# Fitting a nanobody loop to PqqD

A binder at this site on PqqD (coenzyme PQQ synthesis protein D, from Pseudonocardiaceae) faced two chemical demands: a strand offering backbone hydrogen bonds, and neighbouring helices mixing hydrophobic side chains with charges that are costly to strip of water. All structures and binding changes here came from a computational model's assessment of predicted interfaces, not from measurement.

Target: MILRLHPEVSTVDTEEAMVLVDQRSGRSWQLNRTGAVLLRTMLAGHSTEEVANQLSHWCAVPRDQAVADVDELINRLRVAGLLTRA

Starting nanobody: QVQLVESGGGLVQAGGSLRLSCAASRRAFLLDYTAWFRQAPGKEREFVAKISNRSGSTTYGDSVKGRFTISRDNAEYLVYLQMDSLKPEDTAVYYCAAIEVYRSPTIPIETFYWGQGTQVTVSS

In silico complex, binder last:
């Protein structure tokens, strides 16, 4: 499944984080560096399974924890209206 | 609904003091933190100070430590920023923010709700 940002959402990268800004509300969300890399990887078309495997290796956490963390990231961004799916 | 309104900005001489106020809605005060950020023209928004709505613990940006104090009045849903020993470099629009943290072992998310800002100008 292809993951996309809502057209009204912009991103700003810093050295330590990514900030998503919803132009509709003026609210923003900040992801840490790990979250920023994973979100960009998913937006580039990689599966959540691939991203969870990467997270598990990078952070040395069990795969089931990595799957849960990735699913929660997506769910939080979707509930906030920041993401779409094709 | 989460709402925040800043007040108390103005013009002050270098070395002077100013106190900013943030009137927060009850729902804003139920979130994890209340914070002050500032933005000078042409620069990114910079963290100034935050206070935990639960514990009252405070954290300060390096550029303001020892000069600025964040505090709160829970009964009135007010958060203050006391700014002492002001410098021309402190000139900025100051924003009150409410912060909600979605904790995760690896990829936490911080959600920010912003006020409209109040201008502080420090003259030399």
């Amino acid at each position: 499944m292809i993951l996309r940002l809502h057209p009204e959402v912009s991103t700003v990268d810093t050295e330590e984080a990514m900030v998503l800004v919803d132009q509709r509300s003026g609210r923003s969300w900040q992801l840490n560096r790990t979250g920023a890399v994973l979100l960009r990887t998913m937006l580039a078309g990689h599966s959540t399974e691939e991203v969870a495997n990467q997270l598990s290796h990078w952070c040395a956490v069990p795969r089931d924890q990595a799957v849960a963390d990735v699913d929660e990231l997506i769910n939080r961004l979707r509930v906030a209206g920041l993401l779409t799916r094709a | 609904q989460v709402q925040l309104v800043e007040s108390g900005g103005g013009l002050v001489q270098a070395g002077g003091s100013l106190r900013l106020s943030c009137a927060a809605s009850r729902r804003a005060f139920l979130l994890d933190y209340t914070a002050w950020f500032r933005q000078a023209p042409g620069k990114e928004r910079e963290f100034v100070a935050k206070i935990s709505n639960r514990s009252g613990s405070t954290t300060y940006g390096d550029s303001v430590k020892g000069r600025f104090t964040i505090s709160r009045d829970n009964a009135e849903y007010l958060v203050y920023l006391q700014m002492d020993s002001l410098k021309p470099e402190d000139t900025a629009v100051y924003y009150c923010a409410a912060i909600e943290v979605y904790r995760s072992p690896t990829i936490p998310i911080e959600t920010f709700y912003w006020g409209q800002g109040t201008q502080v100008t420090v003259s030399s």

Numbering ran sequentially along each chain, not by an antibody scheme. Residues numbered 100 or higher belonged to the nanobody and lower ones to PqqD. Every substitution lay in CDR3. Each design was built on and compared with the reference, initially the starting nanobody.

## Design 1

With p.Tyr102Asp, predicted affinity decreased sharply. Tyr102 had rested against the target's helical Arg76. Aspartate might have paired with that charge, but the model could not place this binder reliably, suggesting that the ring mattered more.

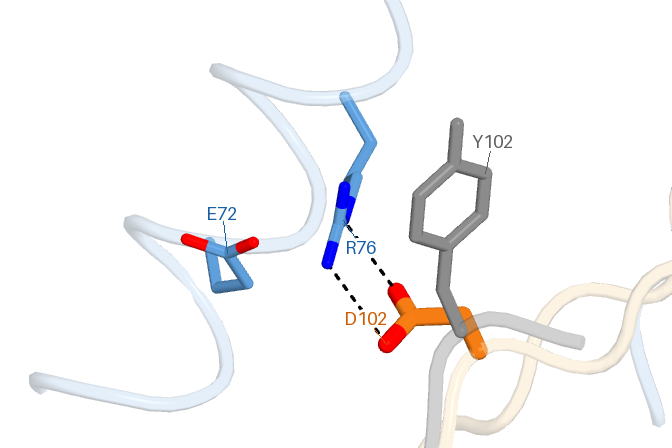
Position 102 in p.Tyr102Asp beside Glu72 and Arg76, with the old side chain gray, the new one orange and target residues blue. Only one of the repeated predictions is pictured each time, with dashes for its possible hydrogen bonds; only those that persist from model to model count as bonds in the text.

## Design 2

The substitution p.Ser104Asn brought a large decrease in predicted affinity. Serine had only grazed Asp69, whereas asparagine pressed against it and hydrogen-bonded to Glu72. However, Pro105 lost Gln65 and Thr106 lost Val61, so the larger side chain may have displaced its neighbours.

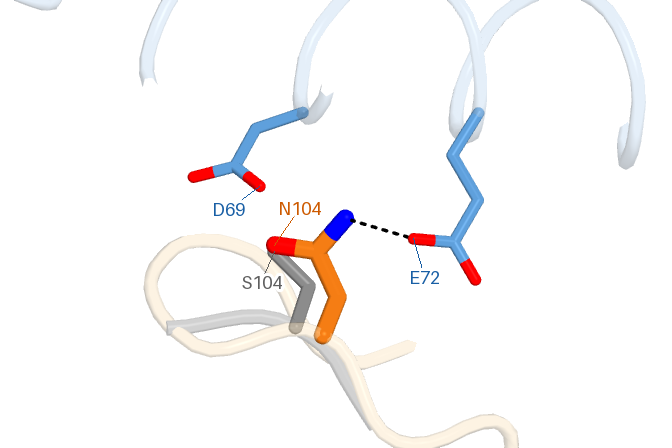
The p.Ser104Asn substitution near Asp69 and Glu72.

## Design 3

Predicted affinity fell steeply with p.Pro105Gly. Proline had lain against helical Gln65 and Asp69; with glycine, no dependable complex emerged. Removing the side chain probably left the loop too flexible.

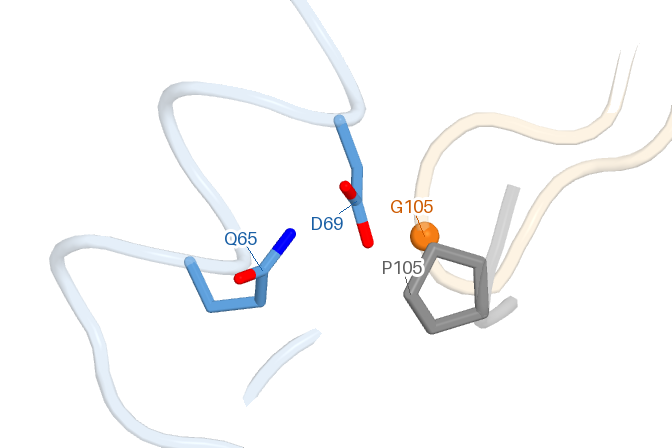
The p.Pro105Gly substitution beside Gln65 and Asp69.

## Design 4

For p.Pro108Tyr/p.Thr111Phe, predicted affinity decreased greatly. Tyr108 engaged Asn32, which proline had merely brushed. Phe111 reached Arg76 but gave up threonine's hydrogen bond to Trp29. Meanwhile Ile107 lost Leu73 and Ile109 lost Arg76, hinting that the added bulk unseated the loop despite new polar contacts elsewhere.

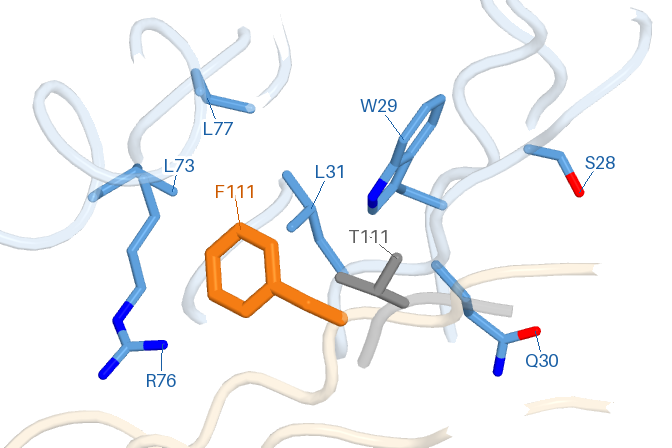
The p.Thr111Phe substitution near Trp29, Leu73 and Arg76.

## Design 5

The pair p.Pro105Arg/p.Phe112Tyr left predicted affinity essentially unchanged, and the reference stayed. Arg105 largely surrendered proline's contacts, while Tyr112 kept the backbone bond to Ser28 with less packing. A new hydrogen bond from Tyr102 to Glu72 may have compensated.

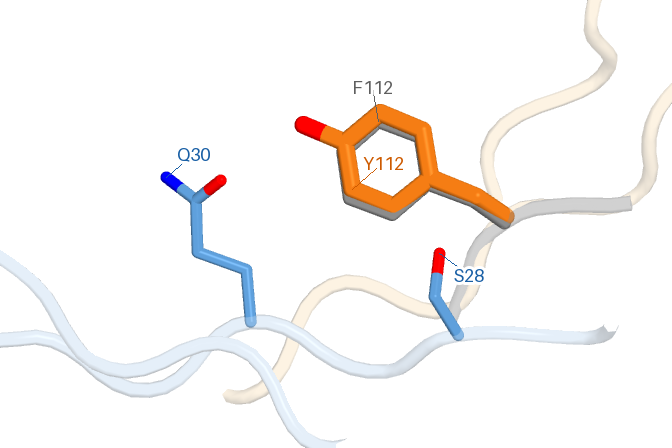
The p.Phe112Tyr substitution beside Ser28 and Gln30.

## Design 6

Introducing p.Thr106Leu decreased predicted affinity markedly. Like threonine, leucine met Leu55, Cys59 and Val61, but a backbone bond replaced the hydroxyl's hydrogen bond to Asp69, and Pro105 lost Gln65. Leucine's forked end may have fitted this pocket poorly.

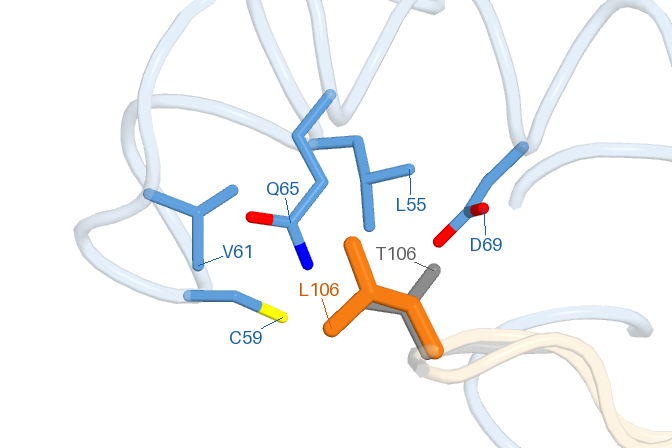
The p.Thr106Leu substitution among Leu55, Cys59, Val61 and Asp69.

## Design 7

A large decrease in predicted affinity followed p.Ile107Asn/p.Phe112Thr. Ile107 had nestled among helical Thr34, Gly35, Leu38, Asp69 and Leu73, and Phe112 had lain along Ser28. The new binding geometry was uncertain. Burying a polar amide among leucines was a plausible cost, though either substitution could have contributed.

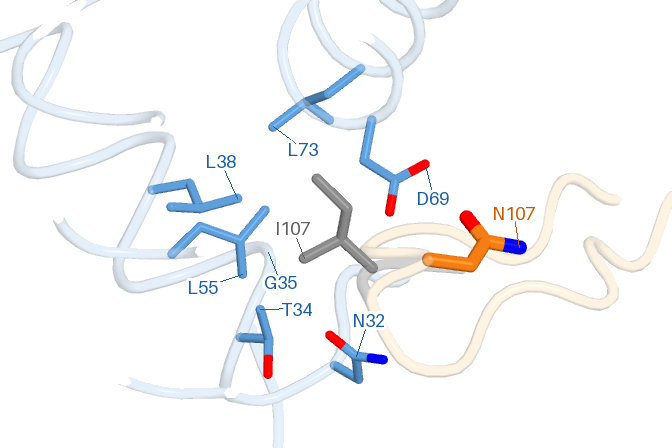
The p.Ile107Asn substitution among Thr34, Gly35, Leu38 and Leu73.

## Design 8

With p.Thr106Met/p.Pro108Ile, predicted affinity increased, and this design became the reference. Flexible, unbranched methionine kept threonine's pocket contacts and reached Ala66. Ile108, which has the backbone NH that proline lacks, formed a main-chain hydrogen bond with Asn32. Ser104 also bonded to Asp69, though Tyr113 lost its bond to Arg27. Neither substitution could be credited alone.

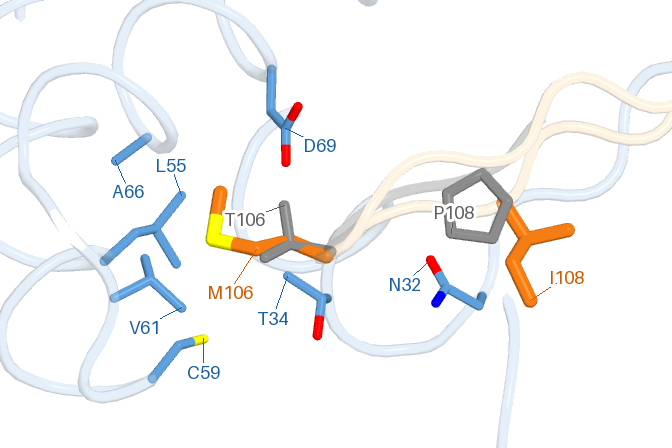
The p.Thr106Met/p.Pro108Ile substitutions with Asn32, Leu55, Val61 and Ala66.

## Design 9

Predicted affinity held steady with p.Thr111Asp, which was not retained. Aspartate preserved the hydrogen bond to Trp29 and added a salt bridge to Arg27. Lost contacts with Ala66, Asp69 and Glu72 on the helical side perhaps cancelled that gain.

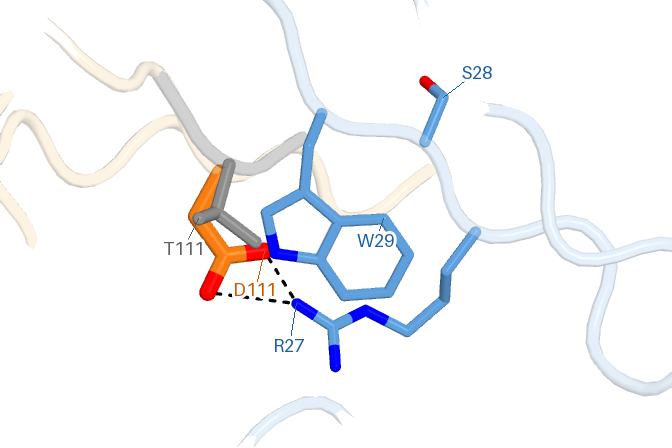
The p.Thr111Asp substitution beside Arg27 and Trp29.

## Design 10

Combining p.Tyr102His/p.Phe112Lys decreased predicted affinity substantially. Histidine added hydrogen bonds to tyrosine's partners, Glu72 and Arg76, while Lys112 kept only the backbone bond to Ser28. Ser104's bond to Asp69 and Met106's contact with Ala66 disappeared. The new polar bonds apparently could not offset these losses.

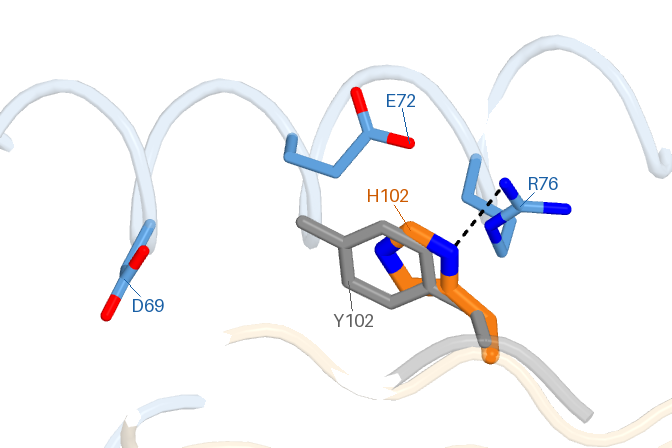
The p.Tyr102His substitution near Asp69, Glu72 and Arg76.

## Design 11

Under p.Tyr102Thr, predicted affinity dropped far below the reference. Threonine touched Arg76 but no longer Glu72, and both Pro105 and Met106 lost helix contacts. Tyrosine's broad ring probably helped brace this stretch of loop.

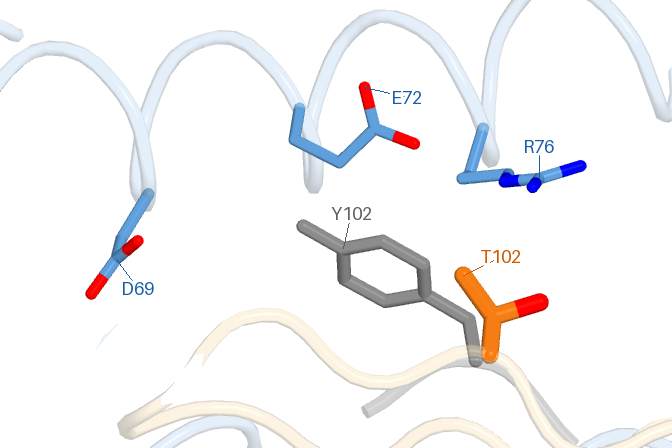
The p.Tyr102Thr substitution near Asp69, Glu72 and Arg76.

## Design 12

The pair p.Glu110Leu/p.Phe112Tyr increased predicted affinity and was carried forward as the reference. Both positions kept their backbone bonds to the strand, although Tyr112 lost some contact with Ser28. Leu110 traded glutamate's side-chain hydrogen bond to Gln30 for packing against it. Shedding a charge may have eased burial, but the two effects were not separated.

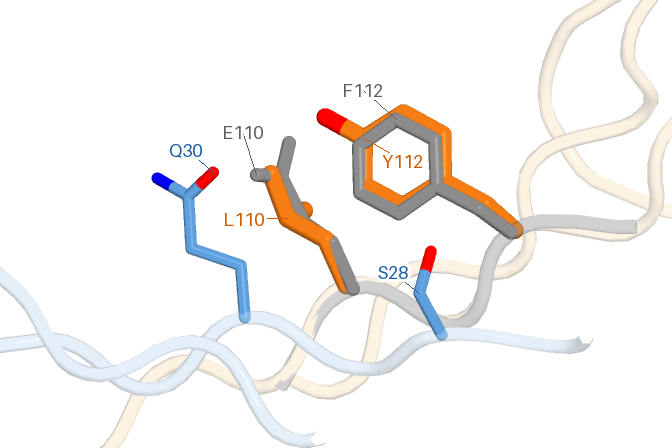
The p.Glu110Leu/p.Phe112Tyr substitutions along Ser28 and Gln30.

## Design 13

Predicted affinity decreased heavily with p.Met106His/p.Tyr112Phe. Phe112 regained contact with Ser28, but His106 lost Leu55, Ala66 and Asp69, and Ile107 slipped off Leu73. Since phenylalanine had served in earlier references, the rigid, polar histidine was the likelier cause.

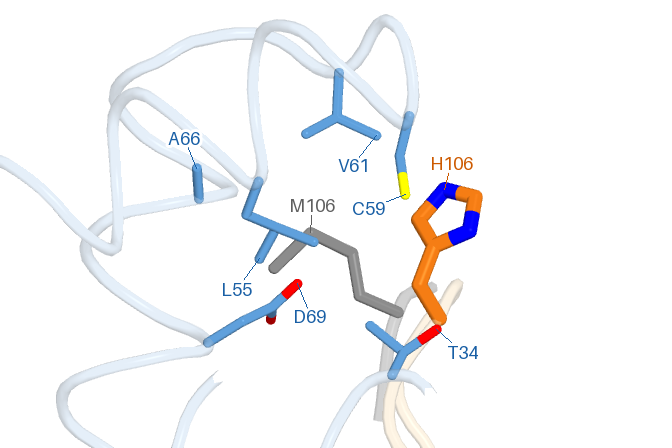
The p.Met106His substitution near Leu55, Cys59, Val61 and Ala66.

## Design 14

There was no appreciable change in predicted affinity with p.Ile107Val/p.Leu110Phe, so neither substitution was kept. The shorter valine held Gly35 and Leu73 but lost Leu38 and Asp69. Phenylalanine reproduced leucine's contacts with Gln30. Both positions seemed to tolerate some variation in hydrophobic size.

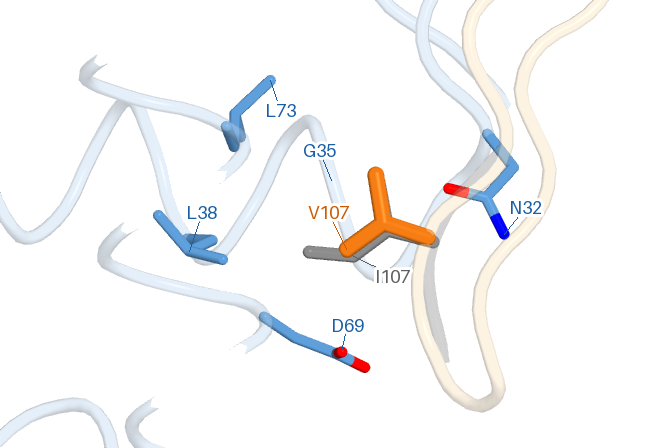
The p.Ile107Val substitution among Gly35, Leu38 and Leu73.

## Design 15

With p.Met106Val/p.Tyr113Arg came a decrease in predicted affinity. Valine no longer reached Leu55 or Ala66, and Arg113 put a positive charge beside Arg27, where tyrosine had lain. Both could have hurt, despite a new salt bridge between Glu100 and Arg76.

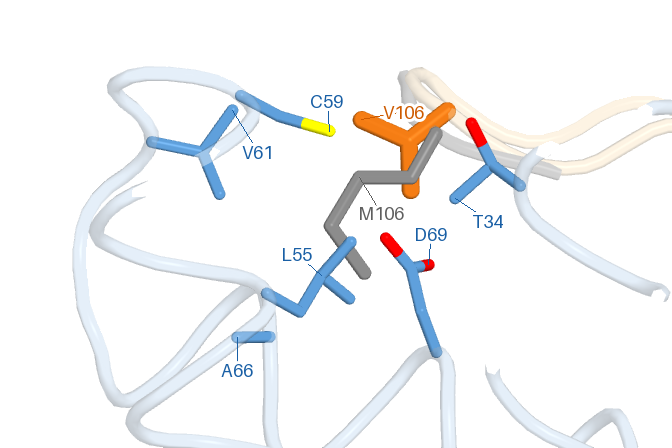
The p.Met106Val substitution near Leu55, Cys59, Val61 and Ala66.

## Design 16

The combination p.Met106Gly/p.Ile108Ser lowered predicted affinity. Glycine vacated the pocket, keeping only a backbone bond to Asn32, whereas serine preserved isoleucine's contacts with that residue. The empty pocket was the more evident cost, perhaps softened by Pro105 reaching Val61.

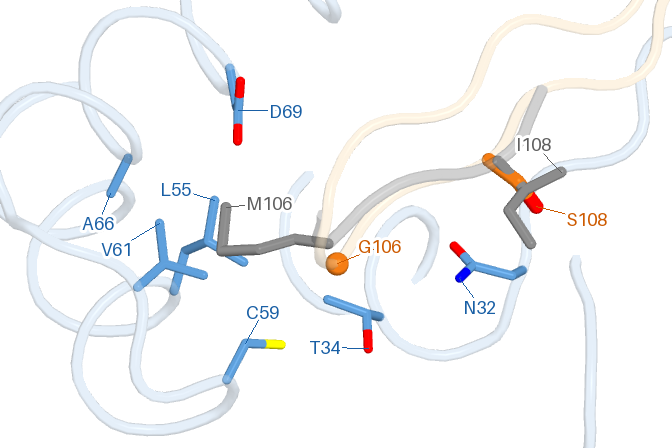
The p.Met106Gly/p.Ile108Ser substitutions with Asn32, Leu55, Cys59 and Val61.

## Design 17

Predicted affinity stayed level with p.Pro105Ile/p.Met106Thr, and the reference stood. Isoleucine met Gln65 as proline had. Threonine gave up Ala66 but retained Leu55, Cys59 and Val61 and hydrogen-bonded to Asp69. Methionine thus appeared dispensable, hinting that Ile108 had mattered in design 8.

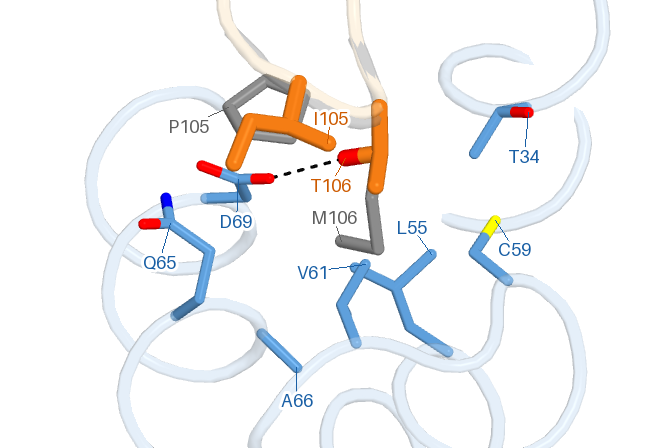
The p.Pro105Ile/p.Met106Thr substitutions with Leu55, Val61, Gln65 and Asp69.

## Design 18

On its own, p.Ile109Leu increased predicted affinity, making this design the reference. Isoleucine had touched Leu31 and Leu73; leucine kept Leu31 and exchanged Leu73 for Trp29, Arg76 and Leu77. Tyr113 also recovered its hydrogen bond to Arg27, while Ile107 lost Gly35. Moving the branch one carbon outward probably suited the groove between strand and helix.

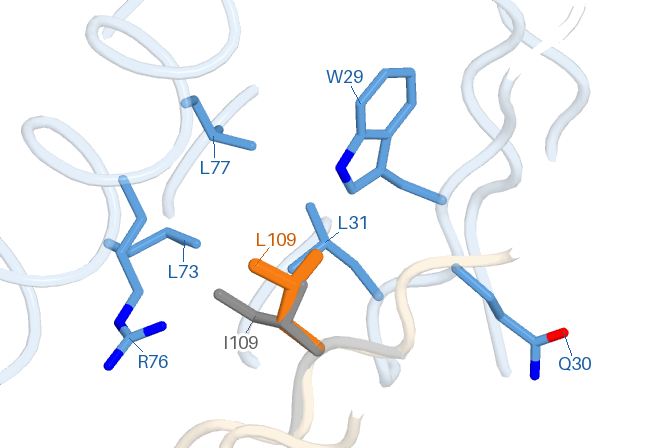
The p.Ile109Leu substitution among Trp29, Leu31, Leu73, Arg76 and Leu77.

## What the predictions favored

Design 18 was the best overall, carrying p.Thr106Met/p.Pro108Ile/p.Ile109Leu/p.Glu110Leu/p.Phe112Tyr. Its interface was modelled with confidence, and its predicted affinity far exceeded that of the starting nanobody.

Final nanobody: QVQLVESGGGLVQAGGSLRLSCAASRRAFLLDYTAWFRQAPGKEREFVAKISNRSGSTTYGDSVKGRFTISRDNAEYLVYLQMDSLKPEDTAVYYCAAIEVYRSPMIILLTYYWGQGTQVTVSS

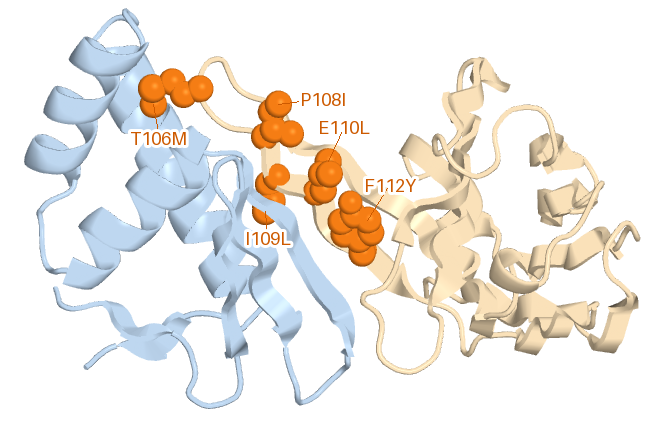
The final complex, with the target pale blue, the binder pale orange and side chains that differed from the start as orange spheres.

Along the target's strand, the predictions favored backbone pairing from binder positions 108, 110 and 112 to Asn32, Gln30 and Ser28. That went with a non-proline residue at 108, a hydrophobic one at 110 and an aromatic one at 112, plus a small hydrogen-bonding side chain at 111 for Trp29 and tyrosine at 113 for Arg27.

Toward the helices, they favored tyrosine at 102 across Glu72 and Arg76, serine at 104, methionine or threonine in the pocket at 106, an aliphatic residue at 107 and leucine at 109.

They disfavored smaller residues at 102, asparagine at 104, glycine at 105 and leucine at 106. Less certainly, because other substitutions came with them, they argued against histidine, valine or glycine at 106, a polar residue at 107, bulky rings at both 108 and 111, and positive charge beside Arg27. Extra hydrogen bonds and salt bridges brought no predicted gain when the loop's existing packing was lost in exchange.